The target was the medium subunit of a dehydratase from Desulfofundulus.

Target sequence: MSPVYARWTGERPAVVLMCPGRNVSEVLRREILLGLEEEGVPVVVQEGNGDAEELGHQAARLSPLEVGIGLDGQGKAVIHHRKLRRHQPVFTAHLNLRPEAARIVGTNAARLVKVLPFKSV

Starting nanobody, numbered sequentially along its chain: QVQLVESGGGLVQAGGSLRLSCGASGTDLLIYYAGWYRQASGKQRELVASIRLGRAPKYADSVKGRFTISRDNAKNTVYLQMNSLKPEDTAVYYCKALIIQNNQPENYWGQGTQVTVSS

All structures and binding changes described here were computed, and none was measured in the lab.

With E106Q/N107Y, both in the binder's CDR3, predicted binding improved greatly. Asn107 had only grazed the target's Pro117, whereas tyrosine packed against it and hydrogen-bonded to the backbone of target Val115. Position 106 made no lasting contact either way, so the aromatic ring on proline was the likelier source of the gain, though it was not tested alone. This variant became the incumbent.

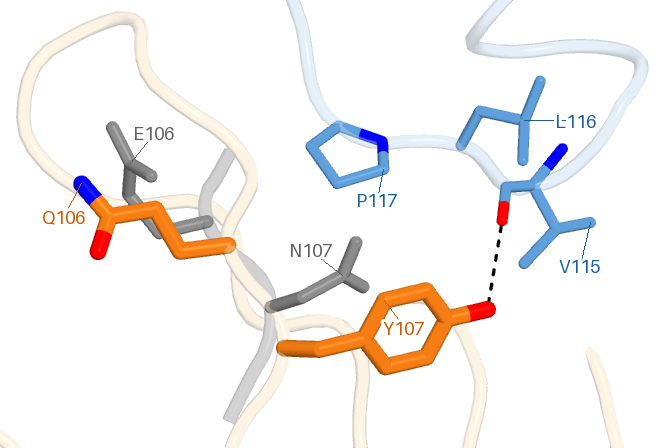
N107Y and E106Q beside target Val115, Leu116 and Pro117, with old side chains gray, new ones orange and target residues blue. In every panel, a dashed line is a polar contact in that particular model; only those that persist from model to model count as bonds in the text.

After L30I/P105A, affinity was expected to rise sharply. In CDR1, Ile30 lay against the target's Leu84 just as leucine had. In CDR3, Ala105 kept proline's contact with target Phe118 and added a hydrogen bond between their backbones, plausibly because alanine has the amide hydrogen that proline lacks. The binder's Leu98 also reached target Leu116. Both replacements were carried into the new incumbent.

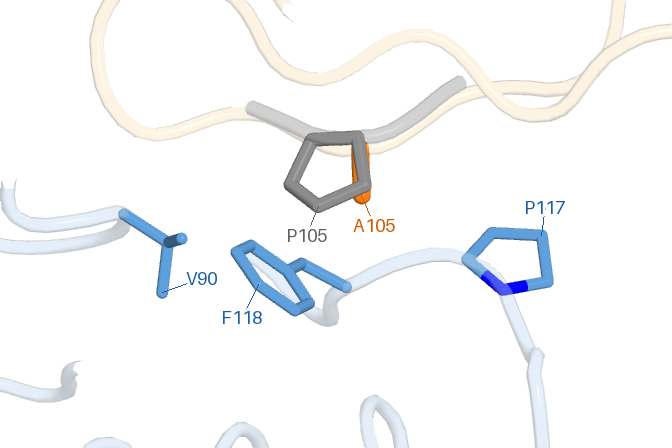
P105A beside target Val90, Pro117 and Phe118.

Grafting L53Y/L98Y onto the incumbent loosened its predicted grip. In CDR2, Leu53 had rested on the target's His81, Lys83 and Leu84, but tyrosine kept only Lys83. Tyr98, in CDR3, retained its packing and gained a hydrogen bond to the backbone of target Leu116. Elsewhere, the binder's Tyr32 traded its bond to the target's Leu112 backbone for one to His81, and binder Arg52 lost its salt bridge to target Glu66. The bulkier rings may have unsettled the fit, and the pair was dropped.

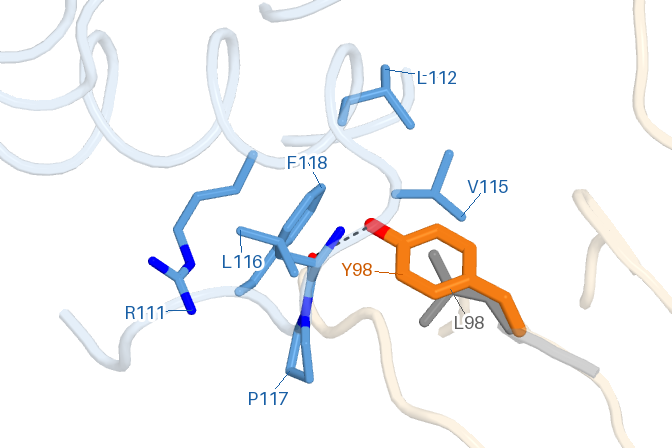
L98Y among target Leu112, Val115, Leu116 and Phe118.

Once G54T/N103L was introduced, the modelled interaction weakened. Thr54 in CDR2 packed on the target's Glu66 and Lys83, which glycine had hardly reached, and hydrogen-bonded to Glu66, but binder Arg52 lost its bridge to that glutamate. In CDR3, Leu103 still touched target Phe91 but gave up asparagine's hydrogen bond to the Thr92 backbone. Either loss could have outweighed the new contacts.

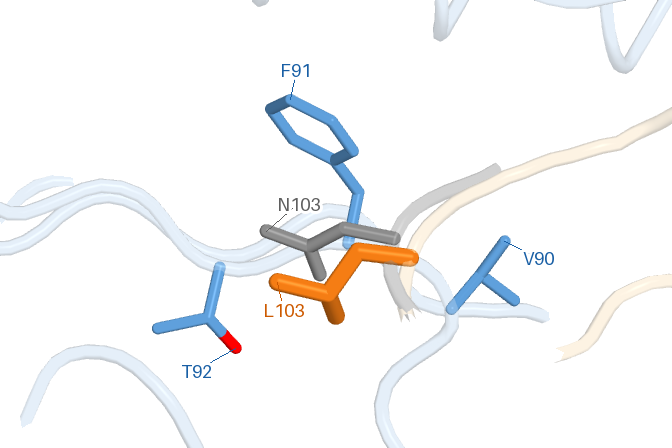
N103L beside target Val90, Phe91 and Thr92.

Y32W/A105L yielded a binder predicted to hold less firmly than the incumbent. In CDR1, Trp32 kept tyrosine's contacts with the target's His81 and Leu112, including the backbone hydrogen bond, but lost Val115. Leu105 preserved the links to target Phe118 and also reached Leu112. With both enlarged side chains meeting the same leucine, crowding was a possible cause.

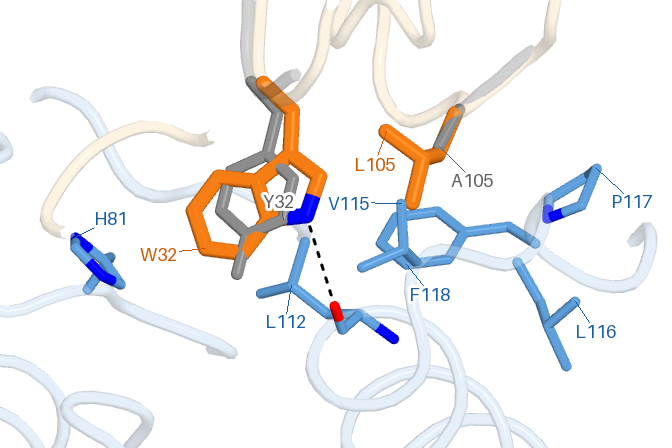
Y32W and A105L around target His81, Leu112, Val115 and Phe118.

Computed binding with I100R/Y107Q worsened greatly. In CDR3, Ile100 had packed on the target's Val90, while arginine instead hydrogen-bonded to the backbone at Pro89 and Val90. Gln107 still touched target Pro117 but let go of Val115, and the salt bridge from binder Arg52 disappeared. Polar side chains seemed poor substitutes on these nonpolar patches.

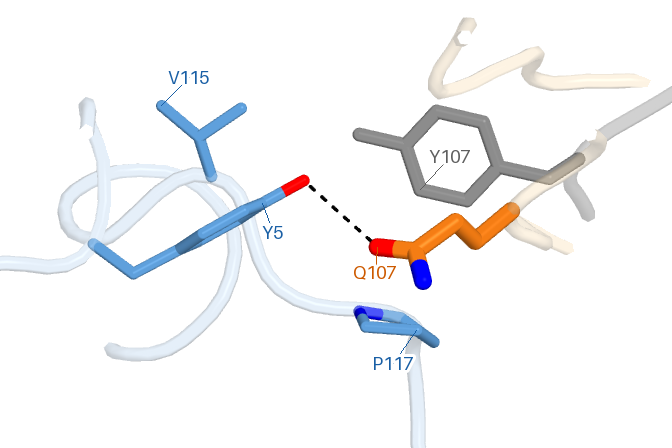
Y107Q near target Tyr5, Val115 and Pro117.

With I30V/Y32F, affinity was expected to stay about the same. Val30 still met the target's Leu84, and Phe32 kept the ring's packing on target His81, Leu112 and Val115. The hydrogen bond to the Leu112 backbone vanished with the hydroxyl, while binder Arg52 gained one to the backbone of target Val113. The ring appeared to matter more than its hydroxyl. Without a gain, the incumbent stayed.

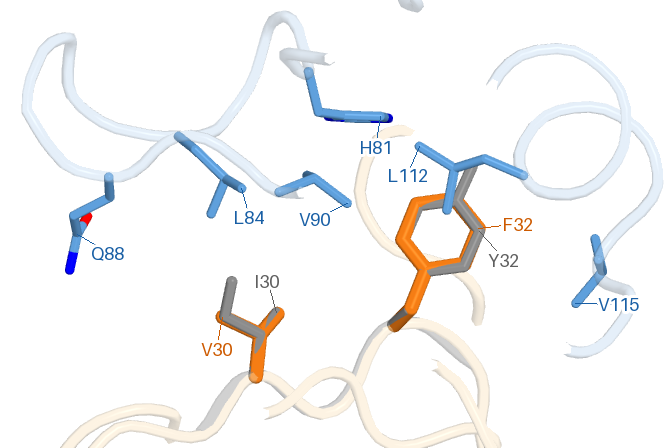
Y32F and I30V near target His81, Leu84, Leu112 and Val115.

Adding L98G/A105R to the incumbent loosened its modelled grip severely. The complex could not be placed reliably, so the new contacts were unknown. Glycine removed the side chain that had covered the target's Val115 and Leu116, and arginine put a long, charged group where alanine had met target Phe118. Either might have disrupted this hydrophobic stretch.

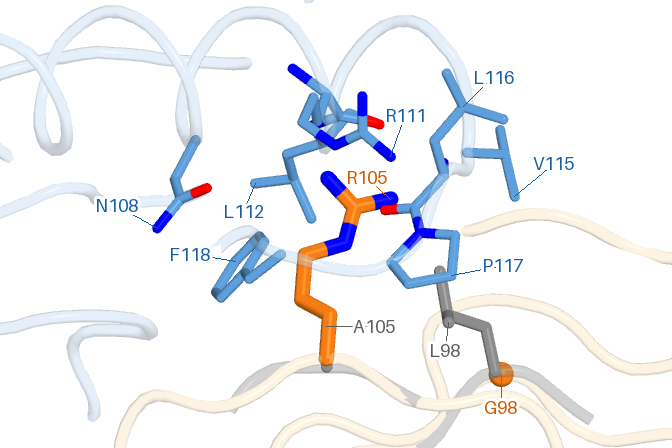
A105R and L98G laid onto the earlier design's pose, near target Val115, Leu116 and Phe118.

When I30V/I100T went in, the predicted interaction persisted essentially unaltered. Val30 and Thr100 touched the target's Leu84 and Val90 respectively, as the isoleucines had. Threonine is branched like isoleucine and retains a methyl group, which was perhaps enough for this contact. Neither replacement was kept.

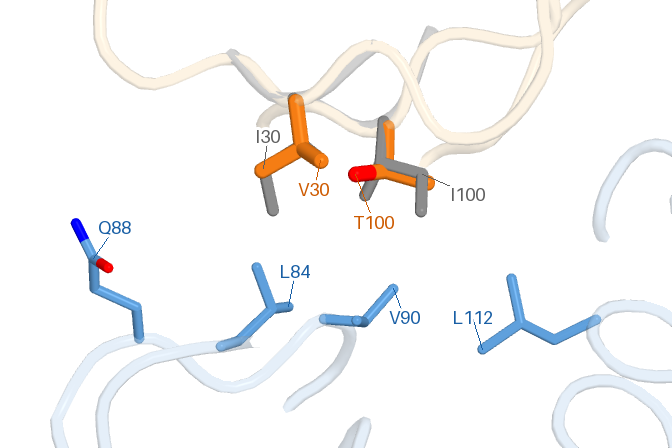
I100T and I30V near target Leu84 and Val90.

L53V/Y107R gave a binder with a weaker computed hold than the incumbent's. The shorter Val53 stayed on the target's His81 and Lys83 but no longer reached Leu84. Arg107 touched target Pro117 while losing the packing and hydrogen bond at Val115. The binder's Leu98 picked up Pro117, which apparently did not compensate.

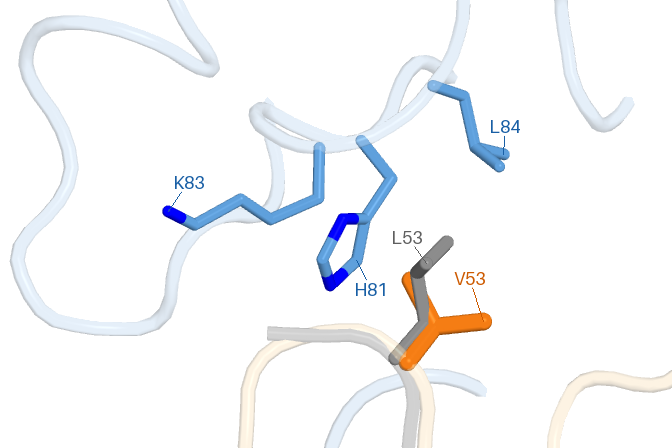
L53V beside target His81, Lys83 and Leu84.

Predicted binding with A105V/Y107F held roughly steady. Val105 kept alanine's packing and backbone bond with the target's Phe118. Phe107 stayed on target Pro117, which binder Leu98 now touched too, but it lost Val115, as did binder Tyr32. Since glutamine and arginine at 107 had also lost Val115 and their variants fared worse, the aromatic ring may have been the useful feature. The incumbent remained.

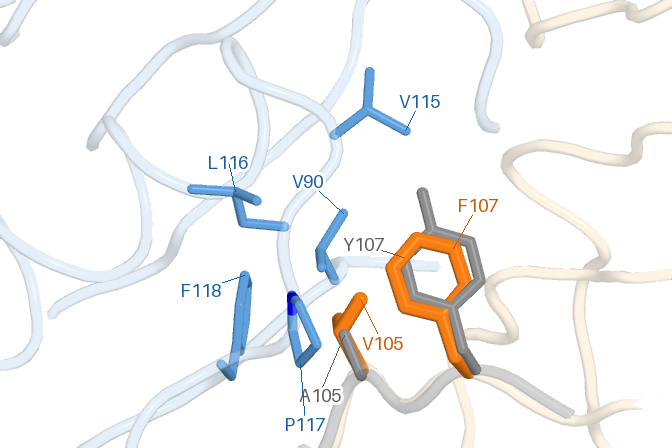
A105V and Y107F near target Val115, Pro117 and Phe118.

In the case of L98W/N103L, expected affinity fell steeply. Trp98 extended leucine's contacts to the target's Leu112 and Phe118, but binder Tyr107 came off target Pro117 and binder Arg52 lost its salt bridge. Leu103 again lacked the bond to target Thr92. The large indole may have displaced its neighbours, a reminder that touching more of the target need not mean fitting better.

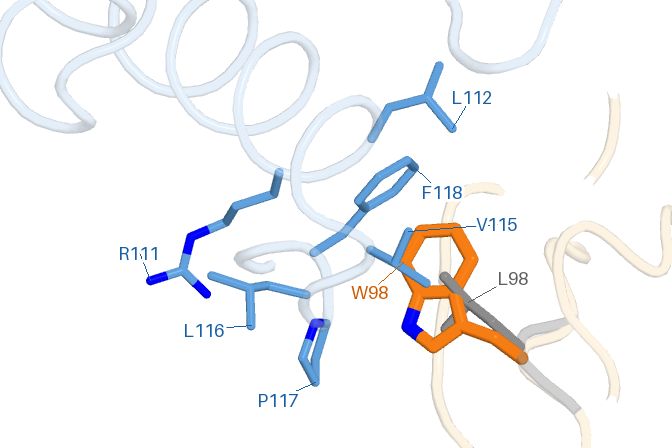
L98W among target Leu112, Val115, Leu116 and Phe118.

Placing I30F/Y32L on the incumbent slackened its predicted grip. Phe30 still met the target's Leu84, but Leu32 kept only its packing on target Leu112, losing His81, Val115 and the hydrogen bond. Binder Arg52 exchanged its salt bridge for a bond to the target's Val113 backbone. Leucine probably could not span the surface that a six-membered ring had covered.

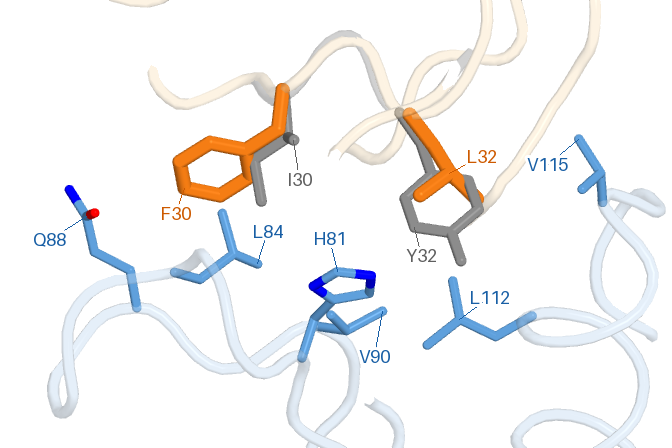
Y32L and I30F near target His81, Leu84, Leu112 and Val115.

Once R55N/N103R was made, the computed interaction weakened. In CDR2, Arg55 had hydrogen-bonded to the backbone of the target's Pro64 and formed a salt bridge with Glu66. The short, neutral asparagine merely brushed Glu66, and binder Arg52 lost its bridge too. Arg103 preserved the contacts with target Phe91 and Thr92, so the lost charge pairing was the likelier cause.

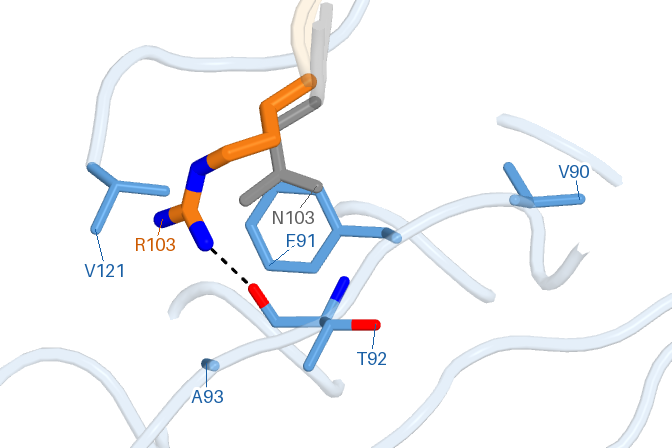
N103R beside target Phe91 and Thr92.

N103V/Q104L produced a binder expected to grip less firmly than the incumbent. Val103 packed on the target's Phe91 but, like leucine before it, offered no side-chain hydrogen bond to Thr92. Its CDR3 neighbour at 104 only skimmed target Phe118, whether glutamine or leucine. That pointed to the missing bond as a probable cost.

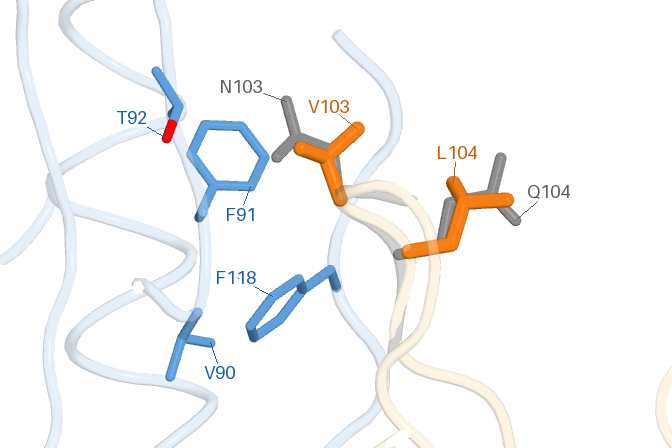
N103V and Q104L near target Phe91, Thr92 and Phe118.

With Y33H/Y107F, modelled binding was about level. In CDR1, His33 lay against the target's Val115 as tyrosine had, suggesting that a smaller ring sufficed. Phe107 again kept target Pro117 and released Val115 without evident penalty. The incumbent was retained.

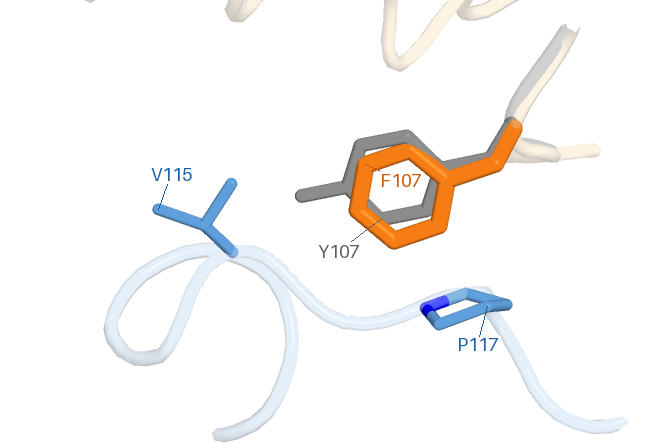
Y107F beside target Val115 and Pro117.

Following R52G/Q106W, affinity was predicted to decrease. Glycine gave up Arg52's salt bridge to the target's Glu66 and its packing on Val115. Binder Arg55 also lost its bridge to Glu66, gaining a bond to the target's Val113 backbone. Trp106 packed on target Pro117, which glutamine had scarcely touched, but this apparently could not offset the loss of charge pairing.

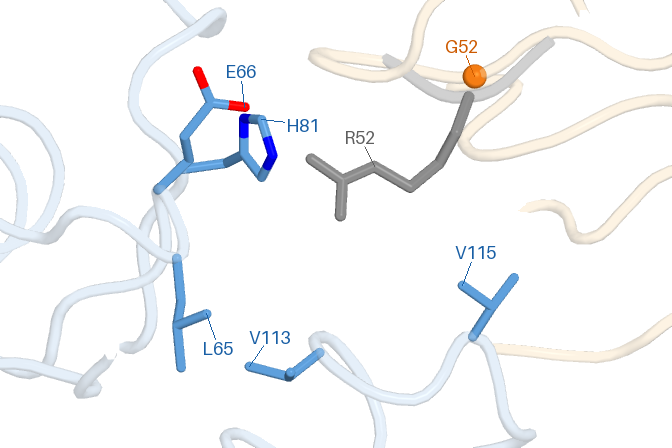
R52G near target Glu66, Val113 and Val115.

The best design overall was therefore the second variant, carrying L30I/P105A/E106Q/N107Y. It had a confidently modelled interface and was predicted to bind far better than the starting nanobody.

Final sequence: QVQLVESGGGLVQAGGSLRLSCGASGTDLIIYYAGWYRQASGKQRELVASIRLGRAPKYADSVKGRFTISRDNAKNTVYLQMNSLKPEDTAVYYCKALIIQNNQAQYYWGQGTQVTVSS

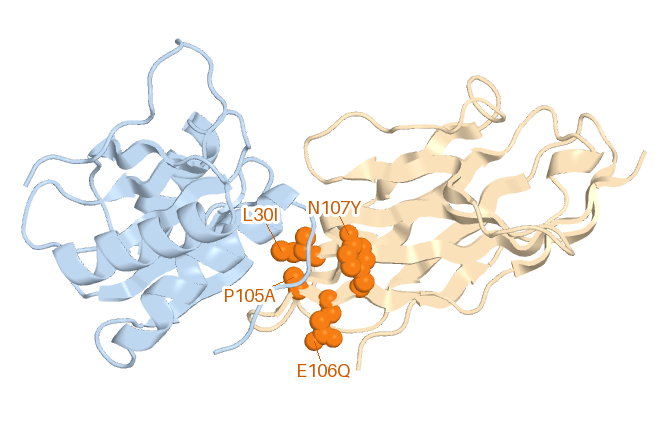
The whole final complex, with the target pale blue, the binder pale orange and the side chains changed from the start as orange spheres.

For this target, the predictions favored a close, largely hydrophobic fit along its stretch from Val115 to Phe118. On the binder, that meant leucine at 98, an aromatic ring at 107, and a small residue at 105, such as alanine or valine, whose backbone could bond to target Phe118. They also favored tyrosine or phenylalanine at binder position 32, leucine at 53, arginines at 52 and 55 facing target Glu66, and asparagine at 103 to bond with the target's Thr92 backbone. There was some latitude at binder positions 30, 33 and 100, which tolerated valine, histidine and threonine respectively.

Because replacements came in pairs, these preferences remained inferences. The predictions argued against bulky rings or glycine at binder position 98, arginine at 100 or 105, polar substitutes for the ring at 107, aliphatic residues at 103, and removal of either CDR2 arginine.